# Fitting a minibinder to a charged, greasy patch on BamE

An arginine-rich loop poses two chemical problems at once. Each arginine ends in a positive charge that seeks water or oxygen partners, yet its long stalk can pack against nonpolar groups. This site on beta-barrel assembly machine subunit BamE, from Burkholderiaceae, set such a loop beside strands bearing aromatic and aliphatic side chains. All structures and outcomes here were computed, and none was measured in an assay.

Target sequence: MSRRFAWLRACALILVISACAQPHQQIQPGADEASVIARLGPPRETYNLPDGGRRLMWPTQPMGTTTTAVDIDASGKVVSARQVLQASEFARAQVGVWTRDDVLVNFGRPFETSYFRRMQREVWSYRYQENNITNLIFSFYFDDQGILRLTQKTPDTTRDPSMRGRF

Starting minibinder: DALAEFRKAKTPAELEEKMDRYFRERGLDPNLPLKPDPSKKPKSFQEEIAEFVKQIREYEKRQ

Here is the predicted structure of the unmutated complex.
């Protein structure tokens, strides 16, 4: 056995210790739904999935910037646990194809909805962070038929330290 | 130029505020609906602003 393999094992152990800091990282595939609820409490939102499974969600909005989503298969076992309010997840949205229900099942309820009557757009907004420091809003624009027409990333100016120095 | 003001908007709320001010200052119909883009292909926010400006100019010509 070469010394290279021993060093790789040591690095992996260190990374595992660091990974225990976030809620979704403490949920292992194959775990029972009851153990998820014991760790995270009852979910705030639940969605049905096509294969008979369910998606359970723990949003932190409107005040927070994260939503933990745990997918449970039809037999009650965890399939995956993720943080869904992030750039890589938002990039999966298919403009022209997705509906309001698609956005809802993927990201949960928005912290704010608005209707822009002049442009006939319903806008759903989500607070999130990039690189754990940049506060942003991701917005989904729907037409009157409920079809996604545009997505947009903007600064969250309510969280700008220069504008909110009294925090 | 009014176009320059609309193009400064970064959000739909900012755009609506600028459009409301424009309509108020010019006495235009405050409830004039703008047509949604009929294309299903993605468009940028700036391209949507340009379309709205085009529709406002068309409306003003018909007054």
């Amino acid at each position: 056995m070469s010394r290279r393999f021993a060093w790789l094992r040591a690095c992996a152990l260190i990374l595992v210790i660091s990974a225990c800091a976030q809620p979704h990282q403490q949920i292992q595939p194959g775990a029972d739904e009851a153990s998820v609820i014991a760790r995270l409490g009852p979910p705030r939102e639940t969605y049905n999935l096509p294969d008979g499974g369910r998606r359970l969600m723990w949003p932190t909005q409107p005040m927070g910037t994260t939503t933990t989503a745990v997918d449970i298969d039809a037999s009650g076992k965890v399939v995956s646990a993720r943080q869904v309010l992030q750039a890589s997840e938002f990039a999966r949205a298919q403009v022209g194809v997705w509906t309001r229900d698609d956005v809802l099942v993927n990201f949960g309820r928005p912290f704010e909805t608005s209707y822009f009557r002049r442009m006939q757009r319903e806008v759903w907004s989500y607070r999130y962070q990039e690189n754990n420091i940049t506060n942003l809003i991701f917005s989904f624009y729907f037409d009157d038929q409920g079809i996604l027409r545009l997505t947009q990333k903007t600064p969250d100016t309510t969280r700008d330290p220069s504008m909110r120095g009294r925090f | 130029d009014a176009l320059a003001e609309f193009r400064k908007a970064k959000t739909p709320a900012e755009l609506e505020e600028k459009m409301d001010r424009y309509f108020r200052e010019r006495g235009l119909d405050p409830n004039l609906p703008l047509k949604p883009d009929p294309s299903k292909k993605p468009k940028s926010f700036q391209e949507e602003i340009a379309e709205f400006v085009k529709q406002i100019r068309e409306y003003e010509k018909r007054q």

The 63-residue binder met the site mainly through helix 2, helix 3 and the long loop between them. Every swap below was in the binder, and residues numbered above 63 belong to the target. Each trial was built on, and compared with, the best design so far, called the baseline.

## Trial 1: E16F+L34I

E16, on helix 2, rested against target F116, while loop residue L34 shared a backbone hydrogen bond with R118. In the E16F+L34I variant, the predicted interaction was greatly weakened. No reliable pose emerged. A bulky ring may have fitted poorly at position 16, though either swap could have been responsible.

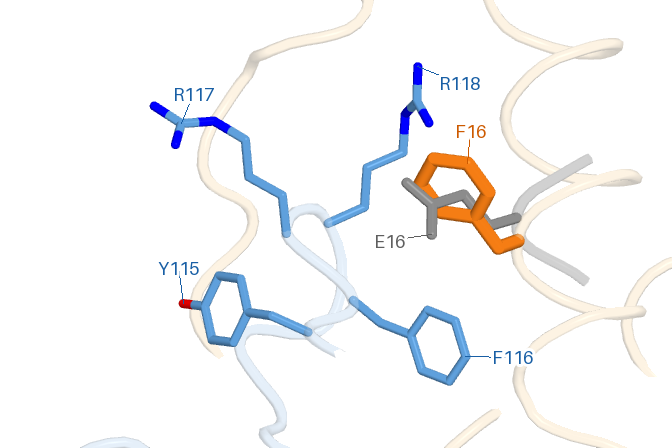
E16F near target Y115, F116, R117 and R118, with the old side chain gray, the new one orange and target residues blue. Throughout, dashed lines are the polar contacts of just the one model drawn; the text counts only contacts that most of the models share.

## Trial 2: T11N+K40D

Both positions lay in loops: T11 leaned on target T154, and K40 had no consistent partner. The bottom line was essentially unchanged predicted binding. D40 formed a salt bridge with R149, and N11 grazed Q152. Binder K43 also came near the like-charged R121, and F45 traded L150 for M119, so gains and losses may have cancelled. Neither swap was kept.

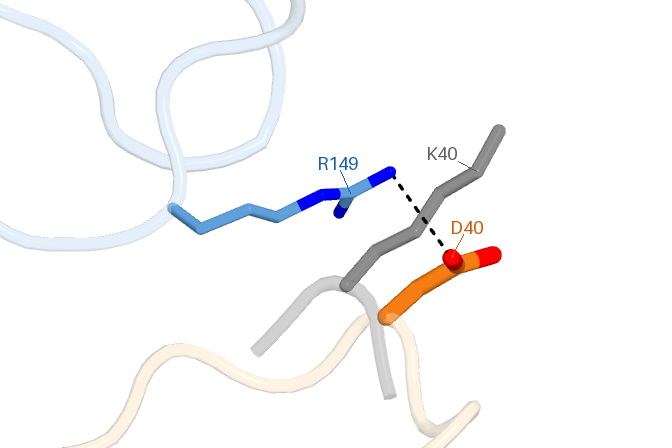
K40D beside target R149.

## Trial 3: E16S+S39T+E48A

E16 touched target F116, loop residue S39 had no lasting contact, and E48 on helix 3 formed a salt bridge with R121. The variant was predicted to perform far worse than the baseline. It could not be placed with confidence, plausibly because two acids had been removed opposite a positive surface.

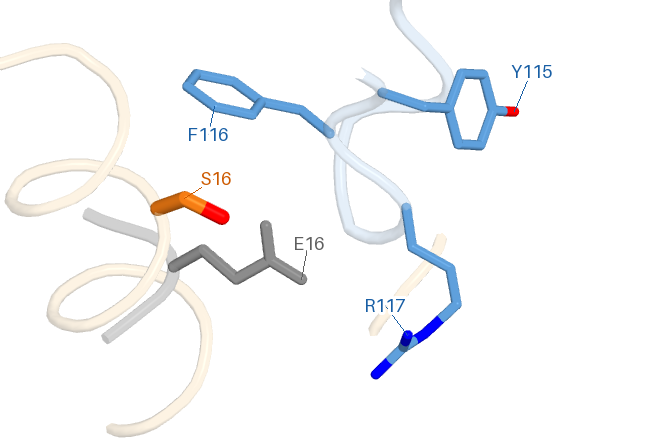
E16S with target Y115, F116 and R117.

## Trial 4: L34V+S44H

In the long loop, L34 bonded backbone to backbone with target R118, and S44 brushed L150. With L34V+S44H in place, the modelled binder engaged the target better, and it became the baseline.

V34 kept the hydrogen bond and also packed against R118, while H44 still only brushed L150. Binder M19 now met M119, P33 met Q120, and the L32 backbone bonded to R118. The shorter valine may have let the loop settle closer, but its effect was not isolated.

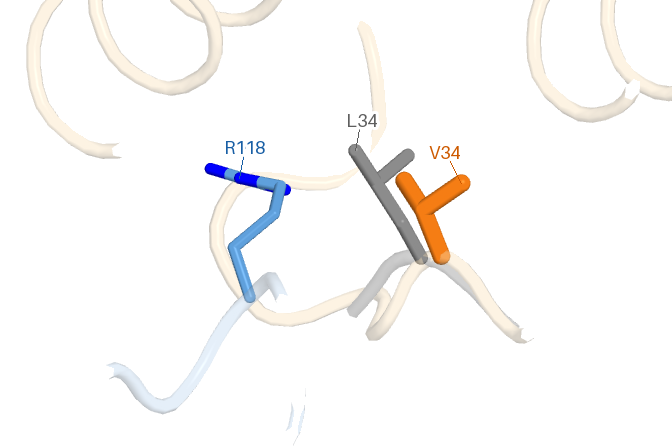
L34V beside target R118.

## Trial 5: P38A+A50P

Loop residue P38 skimmed target R149, and A50 on helix 3 had no regular partner. After P38A+A50P, the binder was predicted to hold on far more tightly, and both swaps were carried forward.

Neither new side chain gained a contact, so local interactions did not explain the result. Elsewhere, E16 and V34 reached M119 and the F45 backbone bonded to Q152, while a few contacts, including the K10 bond to Q152, disappeared. Because proline restricts the backbone, removing one and adding another may have reseated the binder.

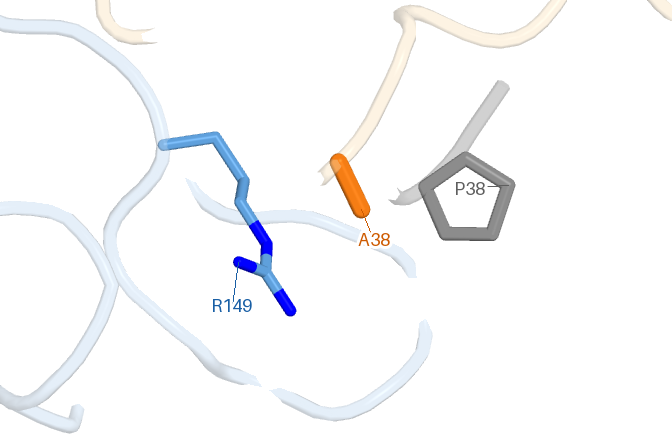
P38A beside target R149.

## Trial 6: F23M+E48L

F23, on helix 2, lay against target R118, and E48 paired with R121. In the model, F23M+E48L left the binder much worse at binding. Its position became uncertain. The likely costs were a flat ring, which suits arginine, and a negative charge that leucine could not supply.

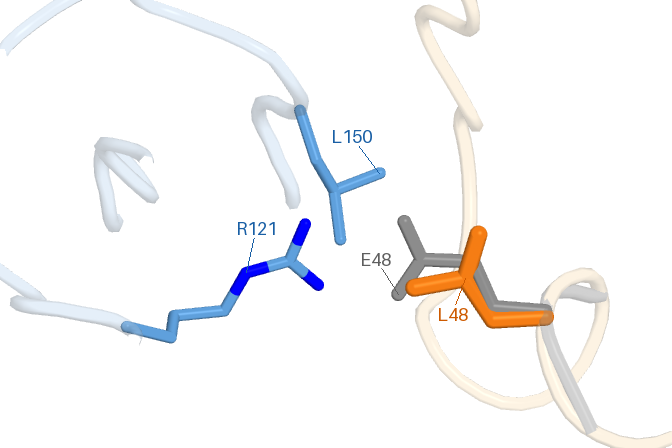
E48L laid onto the baseline pose, near target R121 and L150.

## Trial 7: L32D+H44T

Within the long loop, the L32 backbone bonded to target R118, and H44 by now rested on Q152. In this variant, the computed interaction was sharply weakened. No dependable complex was found. An extra acid near the arginines was apparently not enough, and either swap may have disturbed the loop's shape.

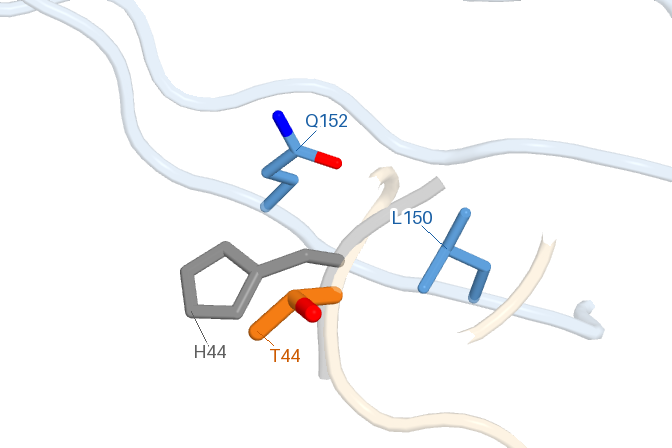
H44T overlaid on the baseline pose, with target L150 and Q152.

## Trial 8: E16A+F23W

In this baseline, E16 nestled against target F116, R118 and M119 and hydrogen-bonded to the backbone of R117, R118 and M119. F23 covered R118. The verdict was much poorer predicted binding, with no trustworthy pose. Alanine could not make glutamate's hydrogen bonds, and tryptophan may have been too large.

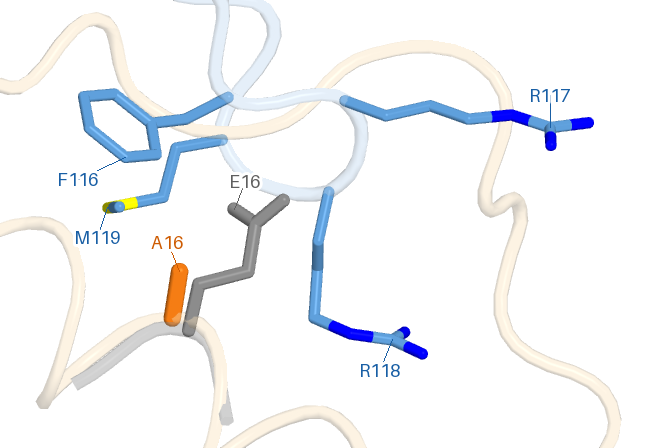
E16A laid onto the baseline pose, beside target F116 through M119.

## Trial 9: E16R+D20N

E16 held the target loop's backbone, while D20, one helical turn along, formed a salt bridge with R118. In the prediction, E16R+D20N performed far worse than the baseline. The binder found no clear placement. Removing both acids and pointing an arginine at an already positive loop probably replaced attraction with repulsion.

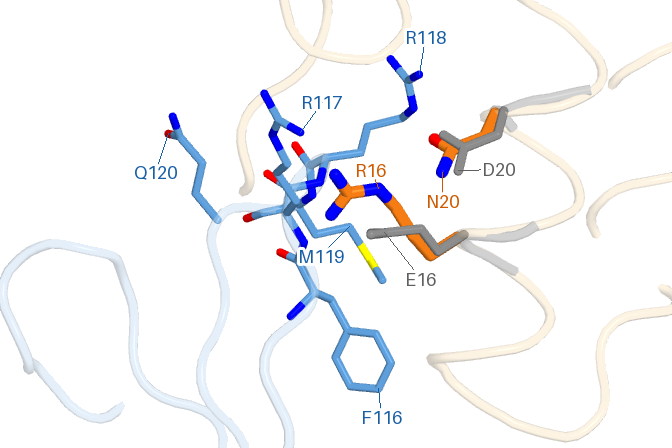
E16R+D20N superimposed on the baseline pose, with target F116 through Q120.

## Trial 10: N31V+L32P+F45N

Loop residue N31 grazed target R117, and the L32 backbone bonded to R118. F45, on helix 3, packed against Y141 and made a backbone hydrogen bond to Q152. With these swaps in place, predicted engagement was far worse, and the pose was unresolved. Proline may have bent the loop, while asparagine gave up a broad nonpolar surface.

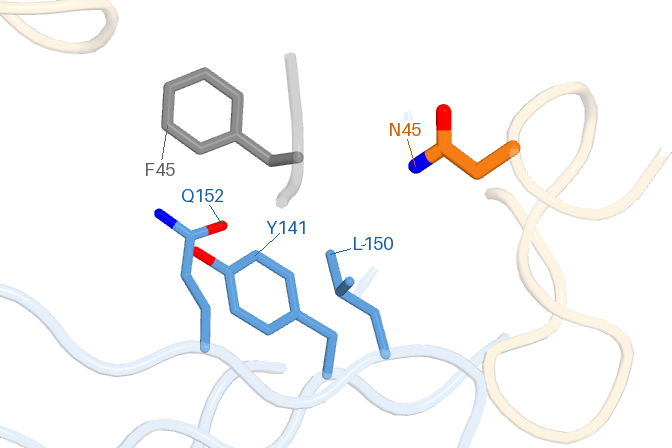
F45N laid onto the baseline pose, among target Y141, L150 and Q152.

## Trial 11: A13F+F23S+K35R

On helix 2, A13 touched target F116 and F23 touched R118. Loop residue K35 hydrogen-bonded to Q120 and paired with D144. After these swaps, the binder was expected to hold on far more loosely.

F13 and R35 kept the old partners, S23 hydrogen-bonded to R118, and the M19 backbone gained a bond there too. These contacts did not explain the drop, although a small hydroxyl may have been a poor substitute for the ring.

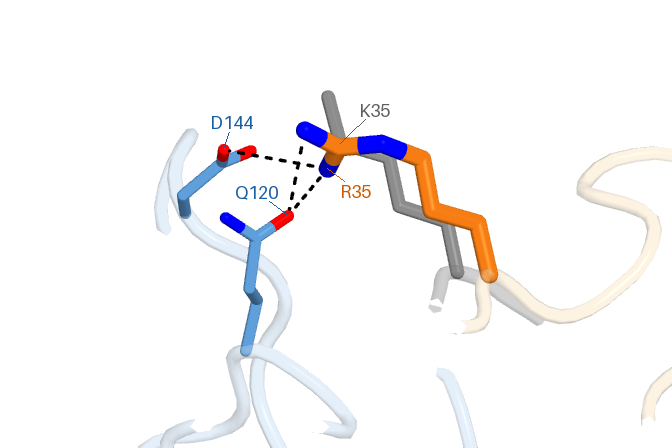
K35R with target Q120 and D144.

## Trial 12: F23Q+N31W

F23 leaned on target R118, and N31 lay just within reach of R117. In the model, F23Q+N31W appeared to leave the binder far worse at binding. No convincing arrangement emerged. Lost aromatic packing, new bulk in the loop, or both could have been the cause.

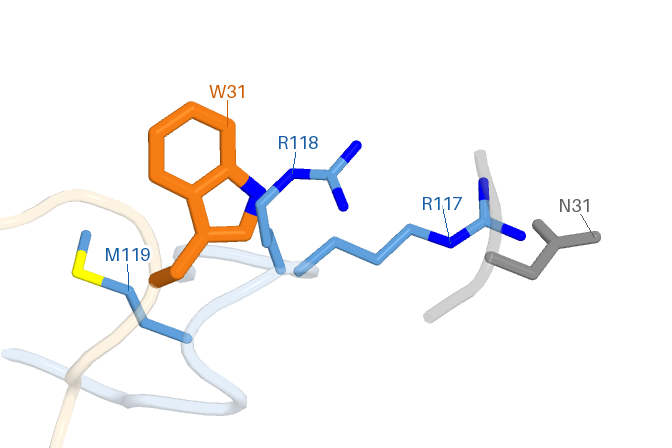
N31W overlaid on the baseline pose, near target R117, R118 and M119.

## Trial 13: E16Q+F23Y+E48R

E16 gripped the target loop, F23 lay on R118, and E48 paired with R121. In this variant, the predicted interaction was greatly weakened, with no settled pose. Glutamine and tyrosine roughly preserved shape, but one removed a charge and the other added a hydroxyl. R48 may also have repelled R121.

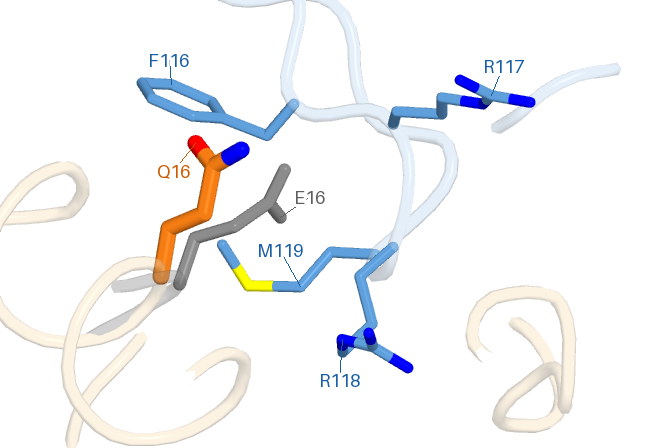
E16Q laid onto the baseline pose, beside target F116 through M119.

## Trial 14: K43L+E48K

Loop residue K43 lightly touched target L150, T151 and Q152, while E48 bridged to R121. The bottom line was far poorer computed binding. The geometry was too uncertain to read, but reversing the charge opposite R121 seemed the likelier cause.

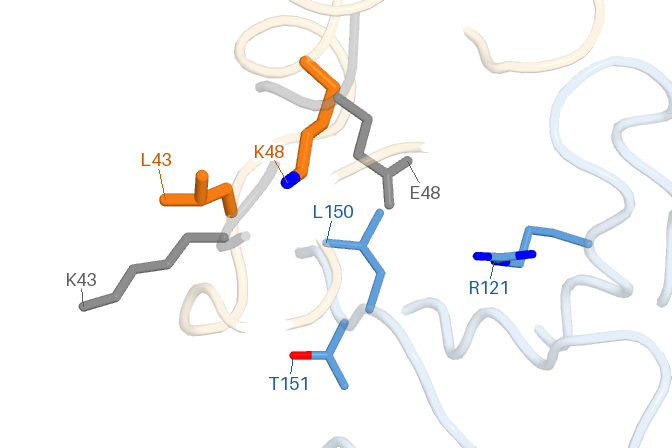
K43L+E48K with target R121, L150 and T151.

## Trial 15: P30V+F45L

The backbone of loop residue P30 bonded to target R118, and F45 contacted Y141 and Q152. The variant was predicted to perform far worse than the baseline.

The binder shifted. V30 kept its bond, L45 packed against L150, and P12 picked up new partners, but the M19, L32 and P33 contacts gained in trial 4 were lost. A smaller side chain at 45 or a looser loop may have let the interface slide.

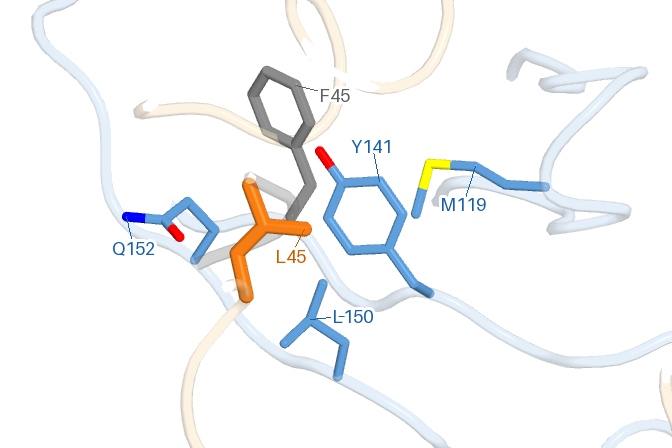
F45L among target M119, Y141, L150 and Q152.

## Trial 16: E16S+N31Q

E16 hydrogen-bonded to the target loop's backbone, whereas N31 only skimmed R117. With E16S+N31Q in place, modelled engagement was far worse. No firm pose was found. Serine was probably too short to stand in for glutamate, and it lacked the charge.

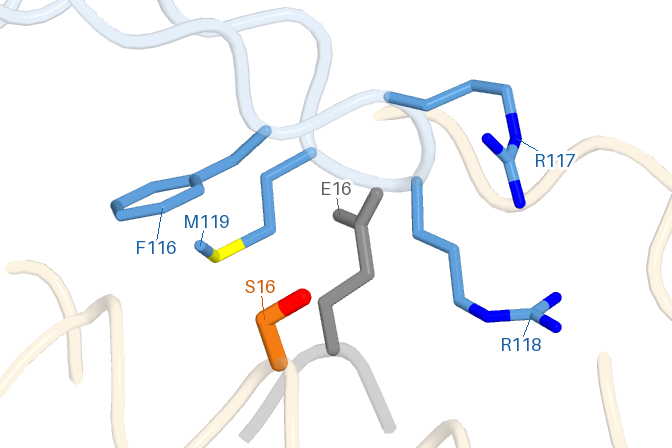
E16S beside target F116 through M119.

## Trial 17: P12T+L15M+F23Q

Along helix 2, P12 sat against target F116 and Y141, L15 brushed M119, and F23 covered R118. After these swaps, the predicted hold was far looser, and the binder could not be reliably positioned. Putting polar groups at two nonpolar contact points was a plausible reason.

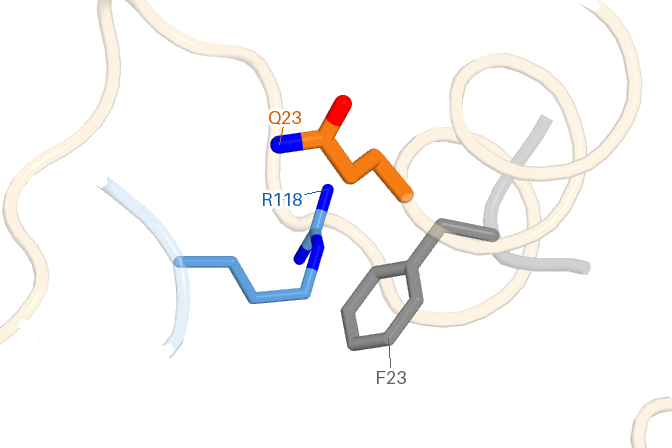
F23Q superimposed on the baseline pose, next to target R118.

## Trial 18: T11N+R26K+K35R

Neither loop residue T11 nor R26 on helix 2 had a steady partner in this baseline, while K35 contacted target Q120 and D144. In the model, these swaps left the binder better at binding, and all were kept.

R35 retained both partners, N11 grazed T154, and K26 stayed free. The A38 and K43 backbones gained hydrogen bonds to R149 and Q152, respectively, suggesting a better-seated loop. No single swap could be credited, as T11N and K35R had each appeared in an earlier variant that brought no gain.

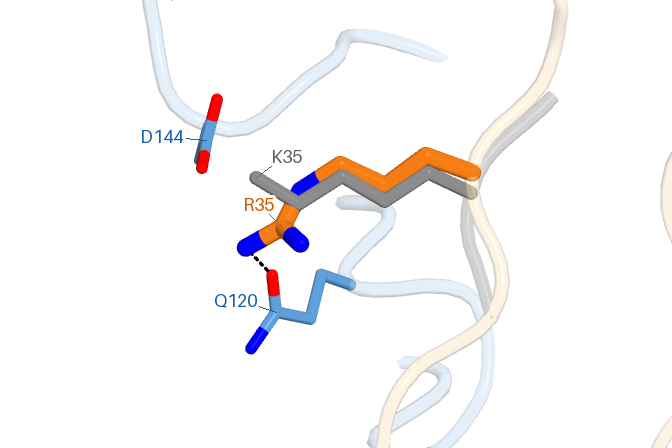
K35R beside target Q120 and D144.

## The resulting design

The best design came from trial 18 and carried T11N+R26K+L34V+K35R+P38A+S44H+A50P. It was predicted to bind far better than the start, with a confidently modelled interface.

Final sequence: DALAEFRKAKNPAELEEKMDRYFREKGLDPNLPVRPDASKKPKHFQEEIPEFVKQIREYEKRQ

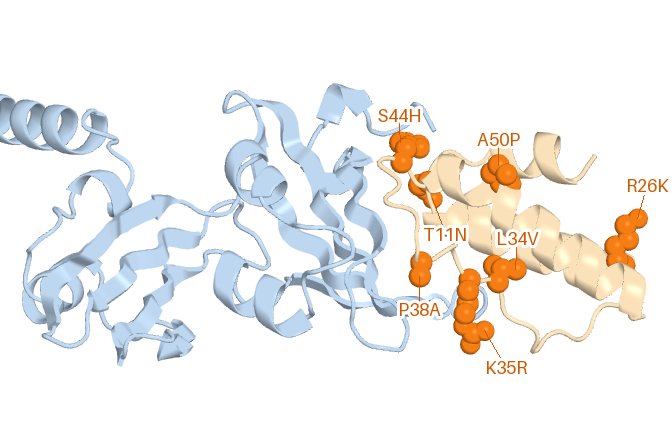
The final complex, with the target pale blue, the binder pale orange and side chains that differ from the start as orange spheres.

## What this target wants from a binder

The predictions favored surrounding the target's R117 to M119 loop. On binder helix 2, that meant glutamate at 16 to hydrogen-bond with its backbone, aspartate at 20 and phenylalanine at 23 for R118, and methionine at 19 for packing. Compact P12 and A13 met the neighboring aromatic patch. On helix 3, the favored residues were glutamate at 48 opposite R121 and phenylalanines at 45 and 52 against Q152 and M119.

The long loop contributed backbone hydrogen bonds from positions 30, 32, 34, 38 and 43, along with a compact valine at 34 and a positive side chain at 35 for target D144. Predicted gains came with swaps that seemed to adjust this loop's fit while sparing the main helix contacts.

Every variant that replaced E16, F23, F45 or E48 fared far worse, although none of those swaps was tested alone. The predictions therefore favored keeping those acids and rings, and avoiding positive charges aimed at the target's arginines.